Side-chain replacements in a minibinder against a bacterial nucleotidyltransferase

The starting design was a 65-residue, three-helix minibinder directed at a bacterial nucleotidyltransferase family protein.

Target sequence: MNFELVLRSLIAEFDRLQIRCAAIGGFALGVLGAPRQTMDLDFLVHRDDLTKLDGALTGLGYRRIVRTENVSQYRHDNEVWGSVDFIHAFRKISLAMLQRAKSYPAFGGAQSVKAVEPEDVIGLKVQAMSNDPARKSQELSDIERLAARYGAKLDWDRVQEFYDLFGLGEEAKKLKDRFGHAQ

Starting design: QEKLSPRELRKLFRDLQLAMKMAKALRRSGPAARKKIERKFNRVVDSDDDDEDAYDEFMDFLDEV

Co-folded model of the target and the binder:
């Protein structure tokens, strides 16, 4: 997949059609400043924009291979374009994440990419490690990388609230003590 | 925004995480398996319960697909 070509083309369509969309998951982590590895393109998209989305993706030569209440998946016959996944936002948490989403520079500043906020990425990772101890070290490493990158710029009250929600409130205090003053 | 209880908020986060993991499993799966995956997902998400065992069982199922 050519990420720069695909993202430039998708974002141009999202802007033209006013599709409410933001990077989520490992893709969002990369946009927010984590290491860039081979990644799936995962987006959060407003459910009300799905008809516009389908027109945009099929206009770029994608075929829709999955449509459920919660997920749309598109594939392109040309491997340069690859595959793109969309998670449908229609519940309070995902709609709020979309509303808070911001644009970040990518490809040396050649492109701006909208992504869910670092605090929201942290919240999803806290949920993941609270329910799966085997994932704890990977999720914590990702959280610490975001905390180091954003430092005092993070909304630490929101981070604390996410940690408290999953019974990990003491871990949030330790995280803030280590990174809350970084610049 | 209506105030949600902590239980309701945990469930919404969990459901979003499940959708993301389900998307990866659906990509690897044929049509029959996709239907089974979606049915199991809907049972977990459509429940009003904060059922940790059902969530864990579905997560394990998705790892096997």
């Amino acid at each position: 997949m050519n990420f720069e070509l695909v993202l430039r083309s998708l974002i141009a369509e999202f802007d033209r059609l006013q599709i409410r969309c933001a990077a989520i998951g490992g893709f969002a982590l990369g946009v927010l400043g984590a290491p860039r590895q081979t990644m799936d393109l995962d987006f959060l998209v407003h459910r009300d924009d799905l008809t516009k989305l389908d027109g945009a993706l099929t206009g770029l030569g994608y075929r829709r291979i999955v449509r459920t209440e919660n997920v749309s998946q598109y594939r392109h016959d040309n491997e340069v374009w690859g595959s793109v996944d969309f998670i449908h936002a229609f519940r309070k948490i995902s709609l709020a994440m979309l509303q808070r989403a911001k644009s970040y520079p990518a490809f040396g500043g050649a492109q701006s990419v909208k992504a869910v906020e670092p605090e929201d990425v942290i919240g999803l990772k806290v949920q993941a490690m609270s329910n799966d101890p085997a994932r704890k070290s990977q999720e914590l490493s990702d959280i610490e990388r975001l905390a180091a990158r954003y430092g005092a710029k993070l909304d630490w009250d929101r981070v604390q609230e996410f940690y408290d929600l999953f019974g990990l409130g003491e871990e949030a205090k330790k995280l803030k003590d280590r990174f809350g003053h970084a610049q | 925004q209506e105030k949600l209880s902590p239980r309701e908020l945990r469930k919404l986060f969990r459901d979003l995480q499940l959708a993301m993991k389900m998307a990866k499993a659906l990509r690897r799966s044929g049509p029959a398996a996709r239907k089974k995956i979606e049915r199991k997902f809907n049972r977990v998400v459509d429940s009003d319960d904060d059922d940790e065992d059902a969530y864990d069982e579905f997560m394990d199922f998705l790892d096997e697909v």

Every structure and every effect on binding described here came from a computer model's prediction and scoring of the interface, not from measurement.

The binder's first helix made most of the contacts. Its Phe13, Leu16 and Met20 lay along a largely hydrophobic target surface that included Ile24, Ile93, Met97, Leu124, Phe162 and Phe166. On the same helix, Gln17 formed hydrogen bonds with the target and Arg27 paired with target Asp85. The second helix rested against target Val66, Thr68 and Asn70, and the third reached target Gln127 and Asn131. Each design was compared with the best one so far, called the parent sequence.

1. Arg10Met/Phe41Pro changed a first-helix arginine lying against target Leu165 and Phe166, and a second-helix phenylalanine touching target Asn70. The design scored far below the parent sequence. Met10 kept both neighbours, but Pro41 made no stable contact, and binder Glu38 left target Thr68. Proline lacks a backbone amide hydrogen and may have disturbed the second helix, although its effect was not isolated.

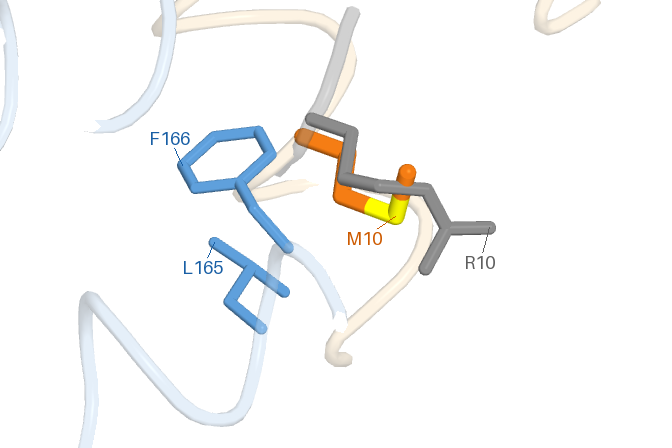
Arg10Met beside target Leu165 and Phe166, with the old side chain gray, the new one orange and target residues blue. In every panel, a dashed line is a polar contact in that particular model; only those that persist from model to model count as bonds in the text.

2. In Glu2Met/Leu16Glu/Ala19Gly, the leucine had nestled among target Ile24, Ser94, Met97 and Leu124, while the loop glutamate and first-helix alanine only grazed the target. The predicted loss was large. The binder could not be placed reliably, plausibly because a charge faced a hydrophobic surface and glycine loosened the helix.

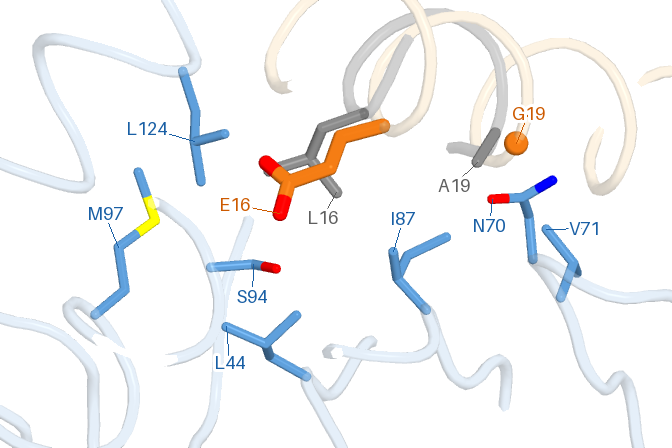
Leu16Glu/Ala19Gly with target Val71, Ile87, Met97 and Leu124.

3. Arg14Tyr/Leu26Gly altered two lightly engaged first-helix residues, the arginine near target Gln127 and Asn131, the leucine near target Val66, Thr68 and Gln73. It was far inferior by the score. Tyr14 settled against target Gln127, Asn131 and Phe166, whereas Gly26 only brushed Gln73. The cost of glycine within a helix may have outweighed the added aromatic contact.

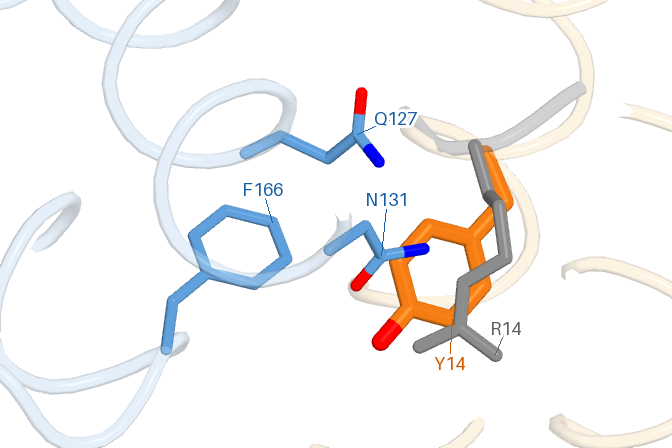
Arg14Tyr with target Gln127, Asn131 and Phe166.

4. Glu2Asp/Leu16Phe/Phe41Tyr shortened the loop residue near target Lys92, enlarged the leucine facing target Met97 and Leu124, and added a hydroxyl to the ring on target Asn70. It was predicted to weaken binding greatly. No dependable arrangement of the complex emerged. One reading is that position 16 had too little room for a rigid ring, though the other replacements may have contributed.

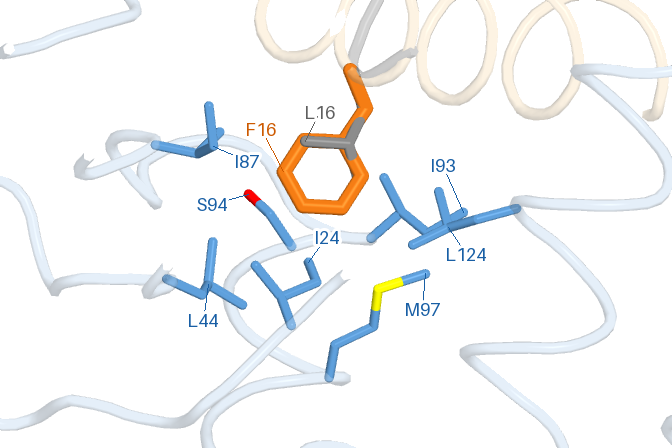
Leu16Phe among target Ile24, Ile93, Met97 and Leu124.

5. Met20Asn/Asp56Thr replaced a methionine resting on target Ile24 and Ile87, and a third-helix aspartate just reaching target Asn131. The result was a large predicted loss. Asn20 only skimmed target Arg135, and binder Gln17 lost its hydrogen bonds. A short polar amide probably could not cover the two isoleucines as methionine had.

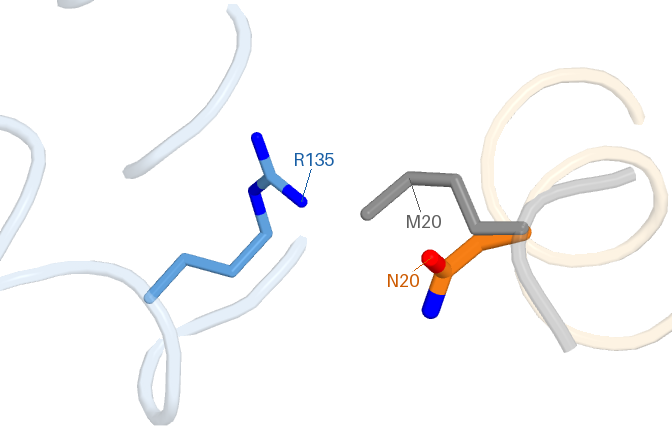
Met20Asn near target Arg135, with the old binder superimposed on the new pose.

6. Phe13Leu/Glu38Asp trimmed two side chains. The phenylalanine had been surrounded by target residues including Ile93, Met97, Leu124, Phe162, Leu165 and Phe166, and the second-helix glutamate had touched target Thr68. This design scored above the parent sequence, and both replacements were carried forward. Leu13 gave up Met97 and Leu165 but kept the rest of the pocket, Asp38 still met Thr68, and binder Arg14 moved against target Gln127. Leucine may have let the helix seat more comfortably, but neither replacement was tested alone.

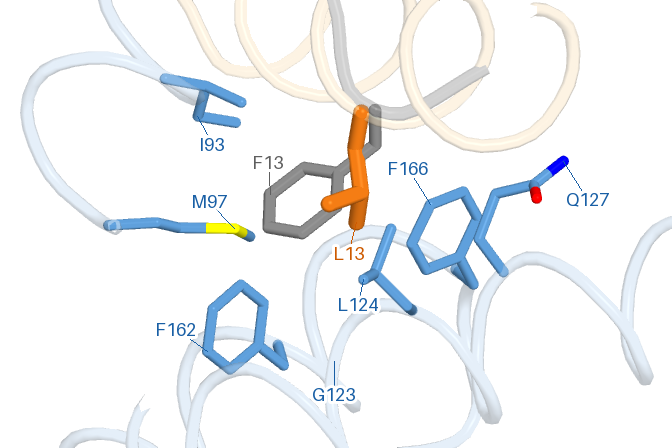
Phe13Leu among target Ile93, Met97, Leu124, Phe162 and Phe166.

7. Gln17Tyr/Phe41Leu exchanged the glutamine that hydrogen-bonded to target Gln127 and the backbone of target Leu124, along with the ring on target Asn70. Binding was predicted to diminish sharply. Leu41 retained its neighbour, and Tyr17 lay against target Gln127, Ala128 and Asn131 without either hydrogen bond. Extra packing apparently did not make up for a well-placed amide.

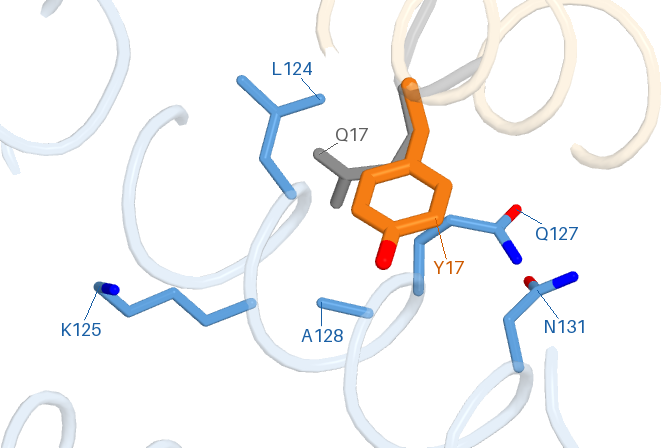
Gln17Tyr with target Leu124, Gln127, Ala128 and Asn131.

8. Leu13Arg/Arg14Glu changed the leucine in the target's Ile93, Leu124 and Phe162 pocket, and the adjacent arginine on target Gln127. It scored far below the parent sequence. The binder shifted, Arg13 kept only target Gln127 and Phe166, and Glu14 hardly reached Gln127. The hydrophobic pocket probably could not accommodate a charge.

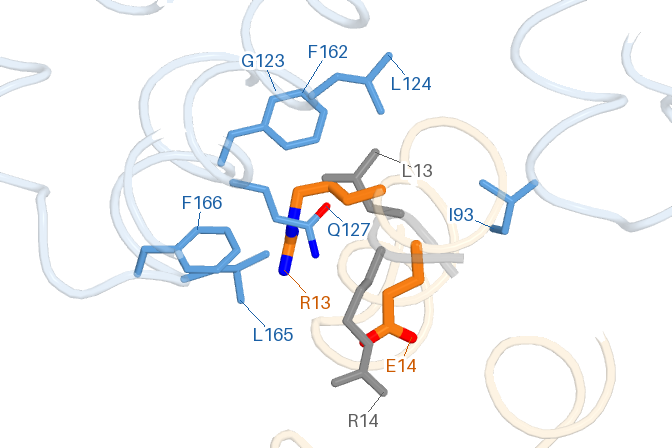
Leu13Arg/Arg14Glu with target Ile93, Leu124, Gln127 and Phe166.

9. Leu9Trp/Leu13Ile/Arg27Asp involved a leucine touching target Leu165, the pocket leucine, and the arginine paired with target Asp85. The design was inferior by the score. Trp9 added target Ile93, but Ile13 lost target Gly123 and Leu124. Asp27 paired with target Arg75 instead, while binder Lys24 engaged target Asp40 and Asp42. The new salt bridges may not have offset a poorer fit of branched isoleucine and an acid placed near the target's aspartates.

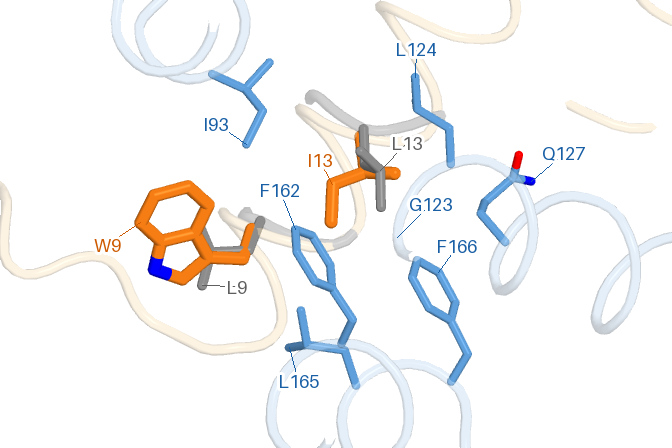
Leu9Trp/Leu13Ile with target Ile93, Leu124, Phe162 and Leu165.

10. Leu12Met/Ala23Tyr replaced a first-helix leucine lying on target Arg91 and Ile93, and an alanine that touched target Val71 and made a backbone hydrogen bond to target Gln73. A large predicted loss followed. Met12 traded Arg91 for target Lys92, and Tyr23 kept the hydrogen bond but traded Val71 for target Asp85. Tyrosine may have been too bulky where the helix closely approached the target's strands.

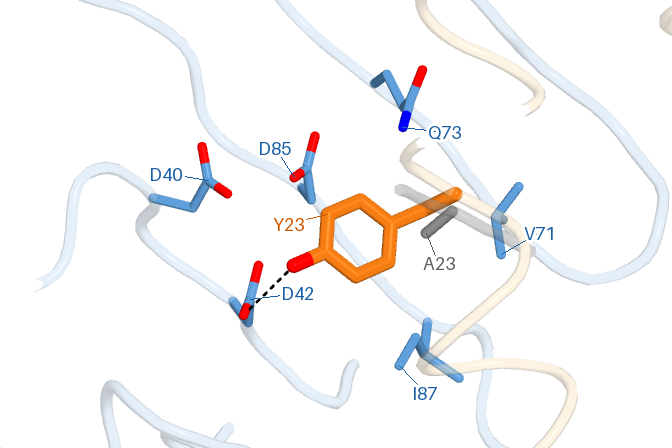
Ala23Tyr with target Val71, Gln73 and Asp85.

11. Gln17Met/Ala19Ser/Leu26Asp changed the hydrogen-bonding glutamine, an alanine just short of target Val71 and Ile87, and a leucine now resting on Val71. It was predicted to weaken binding severely. Met17 touched target Leu124 and Gln127 without hydrogen bonds, Ser19 remained peripheral, and Asp26 lost Val71. Removing both a polar anchor and a hydrophobic contact was the likely cost.

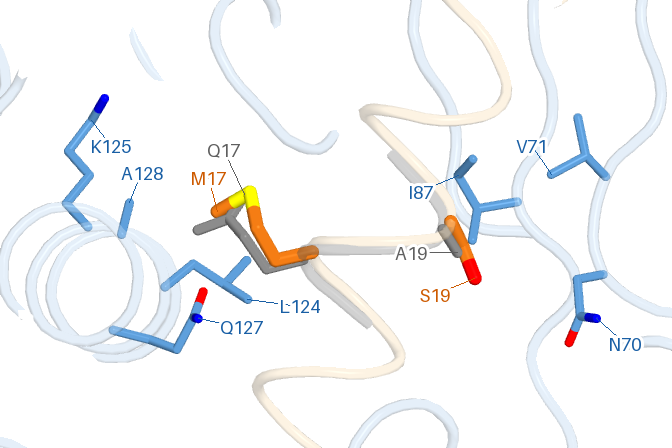
Gln17Met/Ala19Ser with target Val71, Ile87, Leu124 and Gln127.

12. Arg14Thr/Asp38Met removed charges from residues touching target Gln127 and Thr68, respectively. This design scored below the parent sequence. Both new side chains kept those partners, so the local contacts did not explain the result. Elsewhere, binder Glu2 lost its salt bridge to target Lys92, and binder Leu26 slipped off target Val71.

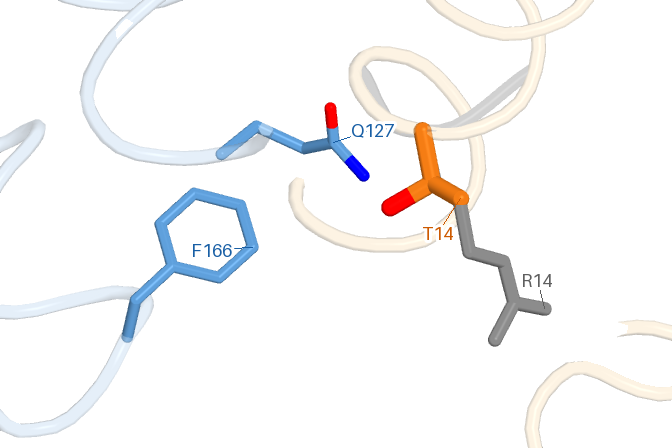
Arg14Thr with target Gln127 and Phe166.

13. Leu12Ile/Phe41Met made two hydrophobic exchanges, one against target Arg91 and Ile93, the other against target Asn70. It proved far inferior by the score. Those contacts survived, while binder Leu16, Ala19 and Ala23 changed neighbours, the last leaving target Val71. This suggested a small repositioning of the first helix but left the size of the loss unexplained.

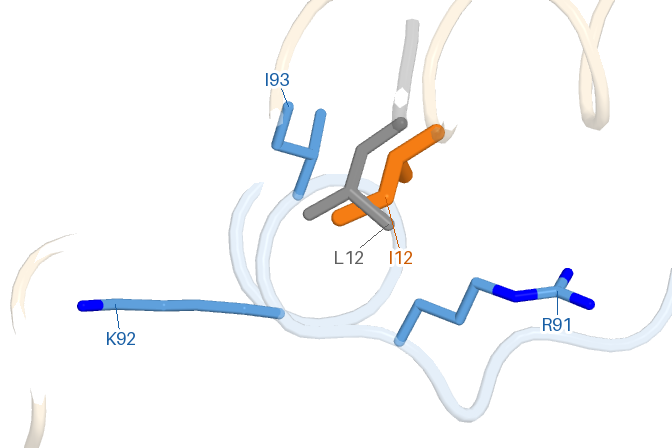
Leu12Ile with target Arg91, Lys92 and Ile93.

14. Arg14Phe/Leu26Phe/Met59Asp replaced the arginine on target Gln127, the leucine on target Val71, and a third-helix methionine with no lasting target contact. It was predicted to strengthen binding and became the parent sequence. Phe14 covered target Gln127 and Asn131, Phe26 spread across target Val66, Thr68, Val71 and Gln73, and Asp59 hydrogen-bonded to Asn131, which binder Tyr55 no longer touched. Binder Asn42 also gained a hydrogen bond to target Asn70. Broader packing and new polar contacts plausibly helped, although the credit could not be divided.

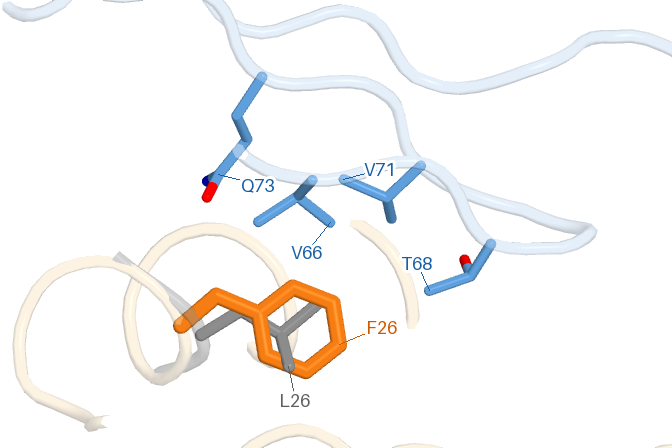
Leu26Phe with target Val66, Thr68, Val71 and Gln73.

15. Leu12Glu/Ala19Ile/Arg27Lys altered the leucine on target Arg91 and Ile93, the alanine near target Val71 and Ile87, and the arginine now bridging target Asp40, Asp42 and Asp85. The design scored about level with the parent sequence, which was retained. Glu12 hydrogen-bonded to the backbone of target Lys92 and Ile93, Ile19 reached target Asn70 and Ile87, and Lys27 kept Asp40 and Asp85. These gains may have been cancelled by losing the Asp42 pairing and the second helix's hold on Asn70.

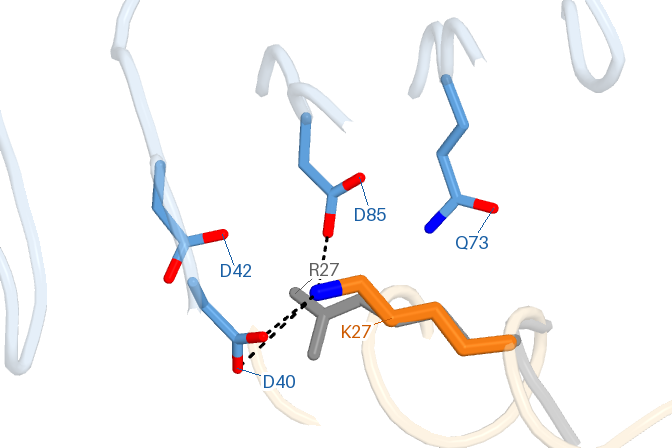
Arg27Lys with target Asp40, Asp42, Gln73 and Asp85.

16. In Arg10Asp/Ala23Gly/Asp46His, the arginine had lain on target Leu165 and Phe166 and hydrogen-bonded to the Leu165 backbone. The alanine had touched target Val71 and Gln73, and the second-helix aspartate had sat near the like charge of target Glu69. Predicted binding fell steeply, and no reliable placement was found. Any relief of repulsion was probably outweighed by removing arginine's reach and putting glycine in the main helix.

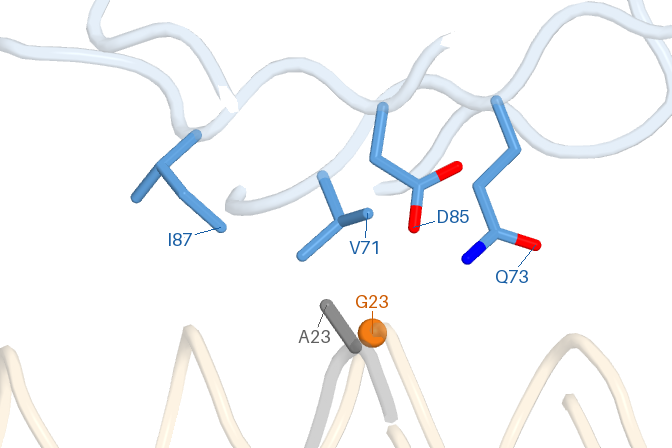
Ala23Gly with target Val71, Gln73, Asp85 and Ile87.

The best sequence overall was design 14, carrying Phe13Leu/Arg14Phe/Leu26Phe/Glu38Asp/Met59Asp. It scored above the starting design, and its interface was predicted with confidence.

Final design: QEKLSPRELRKLLFDLQLAMKMAKAFRRSGPAARKKIDRKFNRVVDSDDDDEDAYDEFDDFLDEV

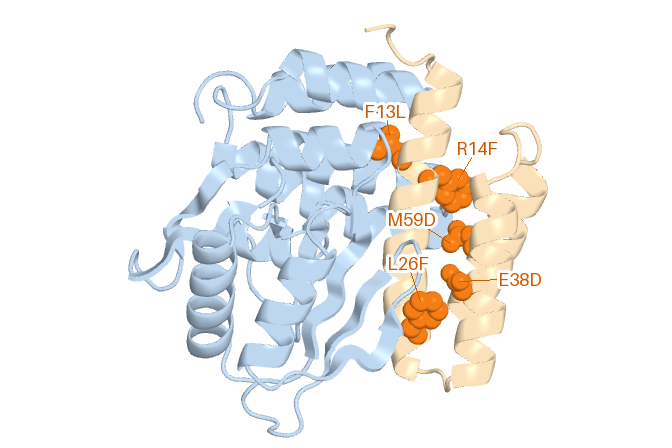
The final complex, with the target pale blue, the binder pale orange and side chains that differ from the start as orange spheres.

For this target, the predictions favored an interface carried by the binder's first helix, with aliphatic Leu13, Leu16 and Met20 on the hydrophobic surface. They favored the amide of Gln17 for hydrogen bonding, a small Ala23 against the target's strands, Arg10 reaching the target Leu165 backbone, and a positive residue at position 27 facing the target's aspartates. Around this core, phenylalanines at binder positions 14 and 26 and an aspartate at 59 were favored as a set, and no design that replaced Phe41 improved.

The predictions disfavored charges at binder positions 13 and 16, rings at 16 and 23, a short polar residue at 20, loss of the amide at 17, and glycine or proline within the helices. Because every design combined several replacements, each of these preferences remains an inference.